Side-chain choices in a nanobody against a DUF5675 domain-containing protein

How does a binder grip a surface made mostly of loops, where backbone groups, polar side chains and charges lie among prolines and aromatic rings? Each polar group it buries gives up water and needs a new partner, while the nonpolar patches need a close fit. That is the problem this site on a DUF5675 domain-containing protein sets for a nanobody. All structures and outcomes here are computed predictions, untested at the bench.

Target: MKRFELKRRYFPHGTYSTLHREDGSQVCVMVERAWKNNAQGESCITEGTYTMYPHKSPKFGECYALEAKALGVTRYGPSLRSHILIHKANYPSQLQGCLAPGVDFGFVGDEWAVVNSTAAFNALMRELGGEPASLTIVKD

Starting nanobody: QLQLVESGGGLVQAGGSMRLSCAASRNVVDLEMGWHRQAPGKQRELVAKIYRGGTYYADSVKGRFTISRDNTKNTVYLQMNSLKVEDTAVYYCAALDTQEHEAYWGQGTQVTVSS

The predicted pose of the binder on its target:
């Protein structure tokens, strides 16, 4: 099982991270919502270790879903958090608590974002190869 | 679009009971429905959820609160028993459309528990 580490930096308007392989090399950057006390639909999820499962979403198609029952996150719920996906997006407001990869950080208008999310997402999906993986989320 | 309207809040003595209702503007059978609360000076926290045939409760309310729904009325309920002063908060109904990944919130109803 491949193991990844997400190193987060928290800001009032969003959470901006780098994703790393086990050897420490960077895969991509990621954007999430700001921390809002783990509220479903509004907040990023808690720090800790999750399993990433291949997933099919009606809205996003082939993607990945996160699960850590000890942290209250399940794929289908009901639970503290549910339906937390990795999918294409650029801004925190597009995410409802999910995670979006990008090639790099950038701005659209005056909003901090990830750019080239489609390219980063497709590369991440190829690296995962449709297999489960481990994701450890930590504060940078 | 989905509109959620809470009702049933008010003043109640500690040890008492109260039932909150959340009326939805459309069918909610496929939505994860829930109640959250925010006490003065605190962050909003989950109270209970119901989705399909399952329920989830925060530890602080287990055994005292019951979430239920009536899909024929597009309504979700929170039965609150053995109320404590610490349960004083604005209670919000919430919905997660798990297919469209959209979250919806009501405007809230005040619950005040007096000693």
């Amino acid at each position: 099982m491949k193991r990844f580490e997400l190193k987060r930096r928290y800001f009032p308007h969003g959470t901006y991270s780098t994703l790393h392989r086990e050897d420490g090399s960077q895969v991509c950057v990621m954007v999430e919502r700001a921390w809002k006390n783990n509220a479903q639909g509004e907040s990023c999820i808690t720090e800790g270790t999750y399993t990433m499962y291949p997933h099919k979403s009606p809205k996003f198609g082939e993607c990945y879903a996160l699960e850590a029952k000890a942290l209250g996150v399940t794929r289908y719920g009901p639970s503290l958090r549910s339906h937390i996906l990795i999918h294409k997006a650029n801004y925190p407001s597009q995410l409802q608590g999910c995670l979006a990869p990008g090639v790099d950080f950038g701005f659209v208008g005056d909003e901090w974002a990830v750019v080239n999310s489609t390219a980063a997402f497709n590369a991440l999906m190829r690296e995962l190869g449709g297999e489960p993986a481990s994701l450890t989320i930590v504060k940078d | 679009q989905l509109q959620l309207v809470e009702s049933g809040g008010g003043l109640v003595q500690a040890g008492g009971s109260m039932r909150l209702s959340c009326a939805a503007s459309r069918n909610v059978v496929d939505l994860e429905m829930g109640w959250h609360r925010q006490a003065p000076g605190k962050q909003r926290e989950l109270v209970a959820k119901i989705y399909r045939g399952g329920t989830y409760y925060a530890d602080s309310v287990k055994g005292r609160f019951t979430i239920s729904r009536d899909n024929t009325k597009n309504t979700v309920y929170l039965q609150m028993n053995s109320l404590k002063v610490e349960d004083t908060a604005v209670y919000y109904c919430a919905a997660l459309d798990t297919q469209e990944h959209e979250a919806y919130w009501g405007q809230g109803t005040q619950v005040t528990v007096s000693s």

Numbering runs sequentially along each chain and follows no antibody scheme. Each mutant is made from, and compared with, the current lead, initially the starting nanobody.

1. The binder's His101, in CDR3, rests against the target's Phe60, His83 and Leu85. With phenylalanine in place of His101, is binding better or worse? Prediction: Far worse, and histidine stays. The mutant has no reliable pose, so the reason must be inferred: despite its nonpolar neighbours, this position may need a compact, polar ring.

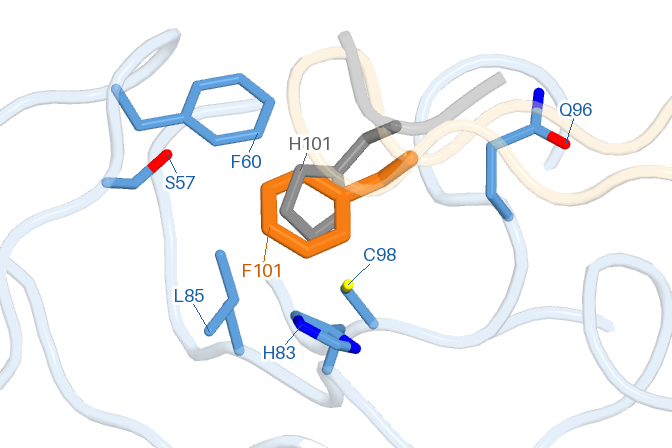
Phenylalanine (orange) in place of His101 (gray), laid onto the earlier design's pose, with the target's Phe60, His83 and Leu85 in blue. Each close-up shows one of several predicted models, with close polar atoms joined by dashes; only those that persist from model to model count as bonds in the text.

2. In CDR1, the binder's Glu32 hydrogen-bonds to the target's Ser82. Is aspartate in place of Glu32 positive, negative or null for affinity? Prediction: Strongly negative, most likely, so the current lead stands. No convincing complex emerges. Aspartate keeps the charge but is one methylene shorter, which suggests that reach matters.

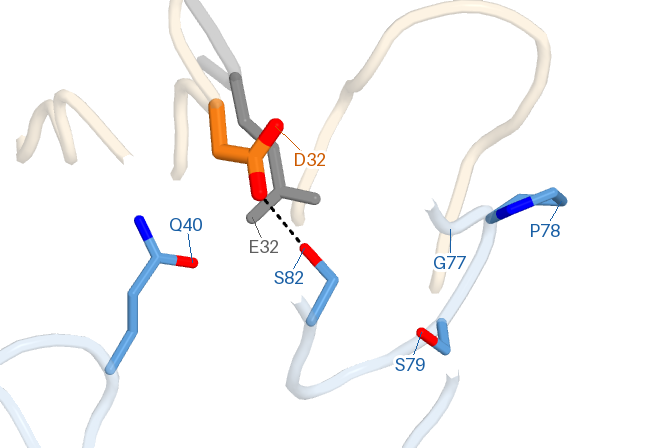
Aspartate in place of Glu32, with the target's Pro78, Ser79 and Ser82.

3. Return to the binder's His101, lying against the target's Phe60, His83 and Leu85. With tryptophan in place of His101, does the nanobody bind more or less avidly? Prediction: Much less avidly, it seems, and histidine remains. The pose is uncertain. Like phenylalanine, tryptophan is larger than histidine and cannot copy its hydrogen-bonding geometry, and either difference could be responsible.

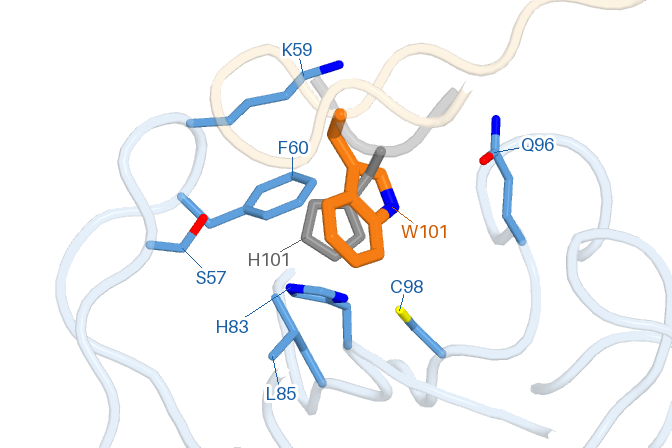
Tryptophan in place of His101, with the target's Phe60, His83 and Leu85.

4. The binder's Tyr51, in CDR2, leans on the target's Tyr76, Pro78 and His83. Does tryptophan in place of Tyr51 improve, impair or maintain binding? Prediction: It likely impairs binding severely, so tyrosine stays. The new contacts cannot be trusted, but a fused double ring may fit poorly where a phenol sits comfortably.

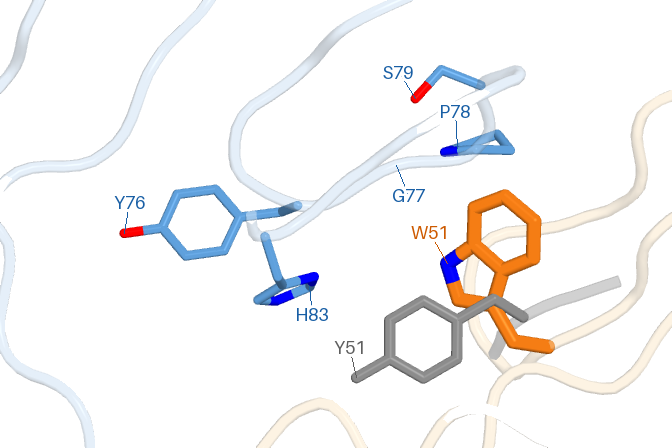
Tryptophan in place of Tyr51, with the target's Tyr76, Pro78 and His83.

5. Serine in place of Glu32 offers a hydroxyl where the binder's carboxylate bonds to the target's Ser82. Keep, cut or indifferent? Prediction: Cut; binding worsens, though less than with aspartate. The mutant cannot be placed with confidence. Serine can form hydrogen bonds, but is probably too short to make glutamate's.

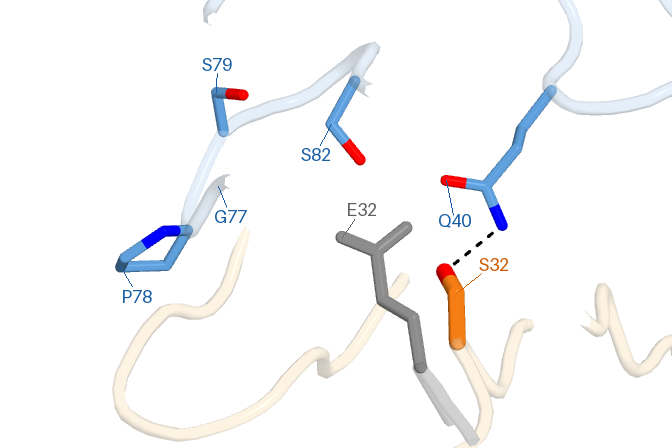
Serine in place of Glu32, with the target's Pro78, Ser79 and Ser82.

6. Methionine in place of Glu32 swaps that same partner of the target's Ser82 for a flexible chain of similar length. How is binding affected? Prediction: Very negatively, and the edit is dropped. There is no dependable pose to inspect, but length without a carboxylate appears insufficient.

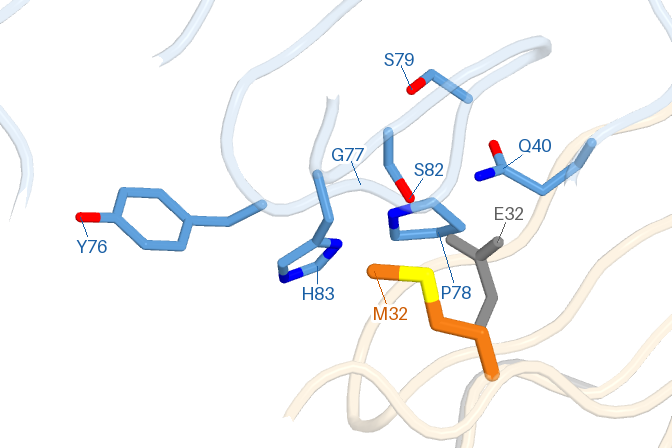
Methionine in place of Glu32, laid onto the earlier design's pose, with the target's Pro78, Ser82 and His83.

7. The binder's Lys49, in CDR2, hydrogen-bonds to the target's Gln40 and to the backbone of its Ser79 and Leu80. Would a mutant with serine in place of Lys49 bind better or worse? Prediction: Worse; binding drops sharply, and lysine stays. The binding geometry is unresolved. Presumably a short hydroxyl cannot bridge the separate loops that lysine's long, amine-tipped chain reaches.

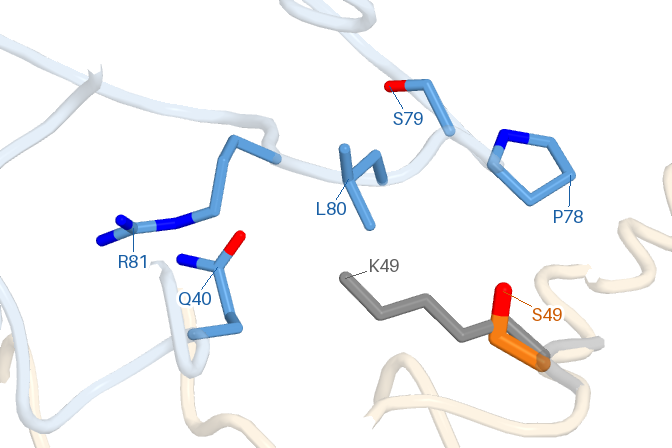
Serine in place of Lys49, laid onto the earlier design's pose, with the target's Gln40, Ser79 and Leu80.

8. Tyrosine in place of Glu32 puts a phenol where the binder's acid meets the target's Ser82. Positive, negative or null for affinity? Prediction: Most likely negative, by a wide margin, so glutamate remains. No clear pose results. The rigid ring may be unable to bring its hydroxyl to where the carboxylate sits.

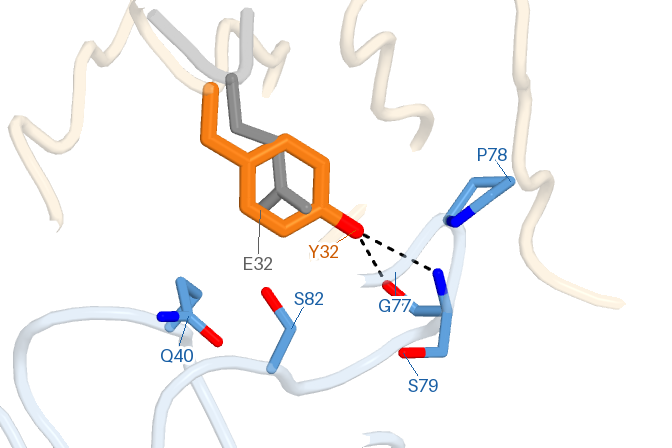
Tyrosine in place of Glu32, with the target's Pro78, Ser79 and Ser82.

9. With isoleucine in place of Glu32, a branched hydrocarbon replaces the binder's link to the target's Ser82. Does this mutant bind more or less avidly? Prediction: Far less avidly, it seems, and the current lead is unchanged. Its placement is doubtful, but as with methionine, losing the polar tip is a plausible cause.

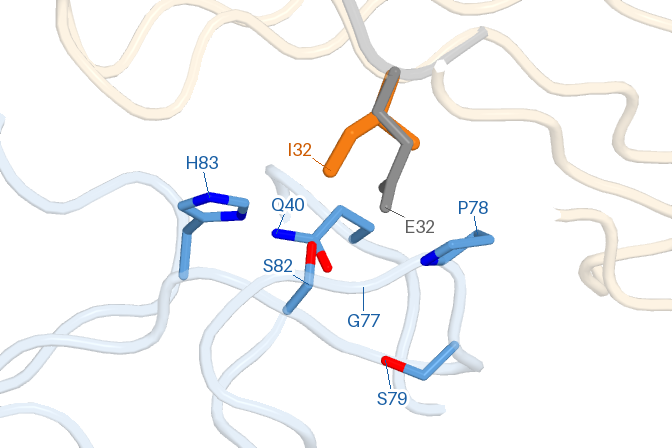
Isoleucine in place of Glu32, laid onto the earlier design's pose, with the target's Pro78, Ser82 and His83.

10. Glutamate in place of Tyr51 brings a charge to where the binder touches the target's Tyr76, Pro78 and His83. Does it improve, impair or maintain binding? Prediction: It likely impairs binding, though less than tryptophan does, and tyrosine is retained. Neither mutant gives a trustworthy structure. Together they suggest that this patch prefers a ring of about tyrosine's size.

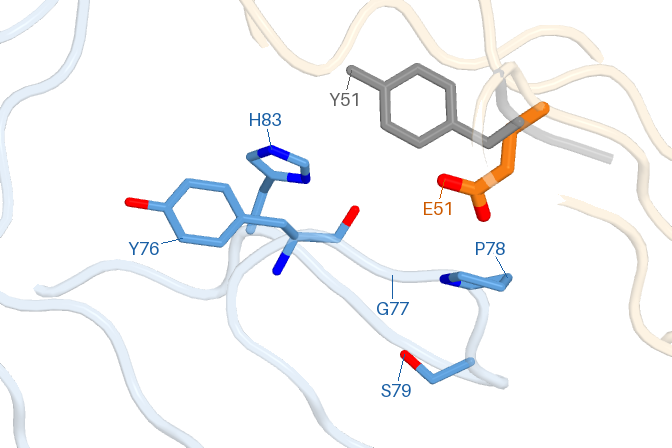
Glutamate in place of Tyr51, with the target's Tyr76, Pro78 and His83.

11. The binder's Glu100, in CDR3, hydrogen-bonds through its backbone to the target's Lys59. What is the call on tyrosine in place of Glu100: keep, cut or indifferent? Prediction: Keep; binding improves, and this mutant becomes the current lead. The tyrosine only grazes Lys59. Elsewhere, the binder's Glu32 now touches the target's Pro78, while its Gln43 and His101 gain hydrogen bonds to the target's Asn37 and His83 backbone, respectively. The binder also loses its Arg44 backbone bond to Asn37, and the packing of its Tyr51 and Ala103 against the target's His83 and Gly41. These mixed shifts do not clearly explain the gain.

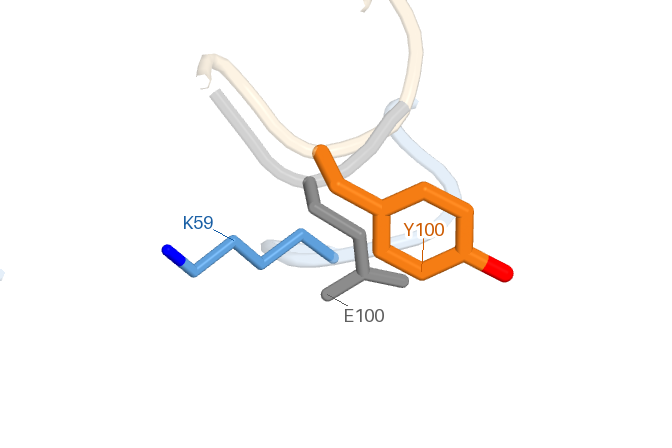
Tyrosine in place of Glu100, with the target's Lys59.

12. In the current lead, Ala103 of CDR3 makes only glancing contact with the target's Gly41 and Gln96. How does asparagine in place of Ala103 affect binding? Prediction: Positively, and the edit is carried forward alongside Tyr100. Asn103 hydrogen-bonds to the target's Gln40 and Gln96, settles against Gly41, and bonds to Gln96 through its backbone as well. An amide both donates and accepts hydrogen bonds, so it probably satisfies glutamines to which a methyl group offers little.

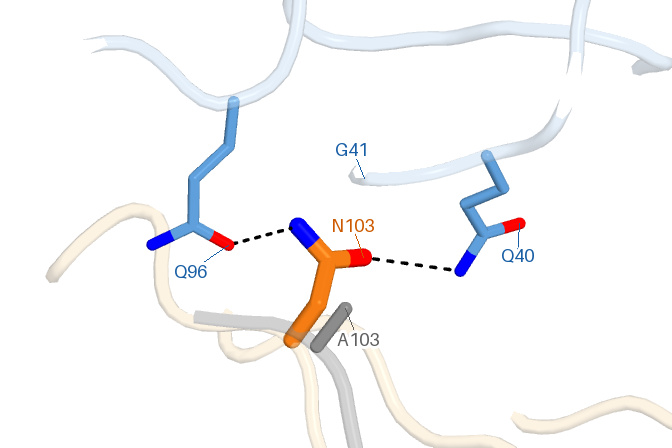
Asparagine in place of Ala103, with the target's Gln40, Gly41 and Gln96.

13. The binder's Glu32 now lies against the target's Pro78 while bonding to its Ser82. With lysine in place of Glu32, is binding better or worse? Prediction: Much worse, so the current lead holds. No credible pose is found. Lysine reverses the charge and replaces an acceptor with a donor, which probably mismatches this loop.

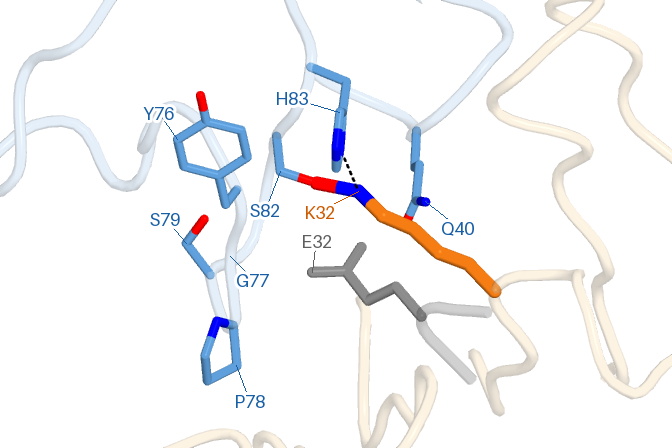
Lysine in place of Glu32, with the target's Pro78, Ser79 and Ser82.

14. Phenylalanine in place of Glu32 sets an aromatic ring where the binder contacts the target's Pro78 and Ser82. Is that positive, negative or null for affinity? Prediction: Strongly negative, most likely, and glutamate stays. The structure is again uncertain. Rings often stack well on proline, but any such benefit apparently cannot repay the loss of the carboxylate.

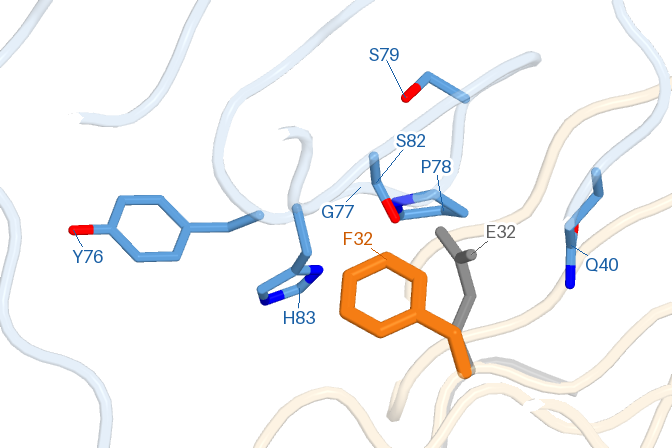
Phenylalanine in place of Glu32, laid onto the earlier design's pose, with the target's Tyr76, Pro78 and Ser82.

15. The binder's Tyr100 just brushes the target's Pro58 and Lys59. With glutamate in place of Tyr100, restoring the starting residue, does the nanobody bind more or less avidly? Prediction: More avidly, it seems, and this mutant becomes the current lead. The backbone hydrogen bond to Lys59 returns. Yet the opposite swap is also predicted to help in mutant 11, and the contacts do not explain both results. The binder's Asn103 may alter what the loop prefers, or the difference may reflect variability in the predictions.

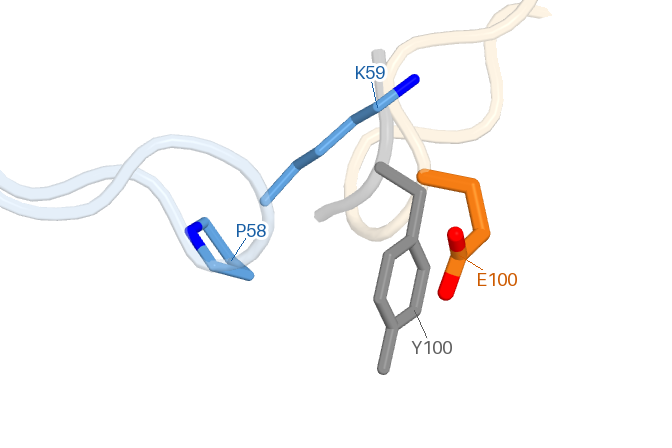
Glutamate in place of Tyr100, with the target's Pro58 and Lys59.

The best design overall is mutant 15: QLQLVESGGGLVQAGGSMRLSCAASRNVVDLEMGWHRQAPGKQRELVAKIYRGGTYYADSVKGRFTISRDNTKNTVYLQMNSLKVEDTAVYYCAALDTQEHENYWGQGTQVTVSS

It is predicted to bind far better than the starting nanobody. Because the edits at position 100 cancel, its only difference from the start is asparagine in place of Ala103, which therefore earns the credit.

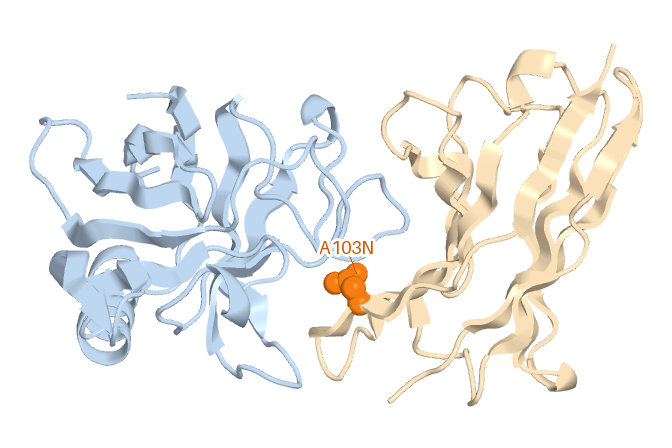
The final complex, with the target pale blue, the binder pale orange, and asparagine in place of Ala103 shown as orange spheres.

What, then, does this target want from a binder? The predictions favor polar side chains with the reach to meet its loops: Asn103 for the target's Gln40 and Gln96, Lys49 for its Gln40 and the backbone of Ser79 and Leu80, and Glu32 for its Ser82 and Ser79 backbone. They also favor modestly sized rings, with the binder's Tyr51 against the target's Tyr76 and Pro78, and the binder's His101 against the target's Phe60 and Leu85 while bonding to the backbone of its His83. Modelled salt bridges join the binder's Arg44 and Glu102 to the target's Glu42 and Lys59, respectively, though no edit probes them. Position 100 shows no consistent preference, but glutamate is favored once Asn103 is present.

The predictions argue against shortening Lys49 to serine, enlarging the rings at 51 and 101, or trading Tyr51 for an acid. They also argue against replacing Glu32, where neither charge alone nor length alone appears to be enough.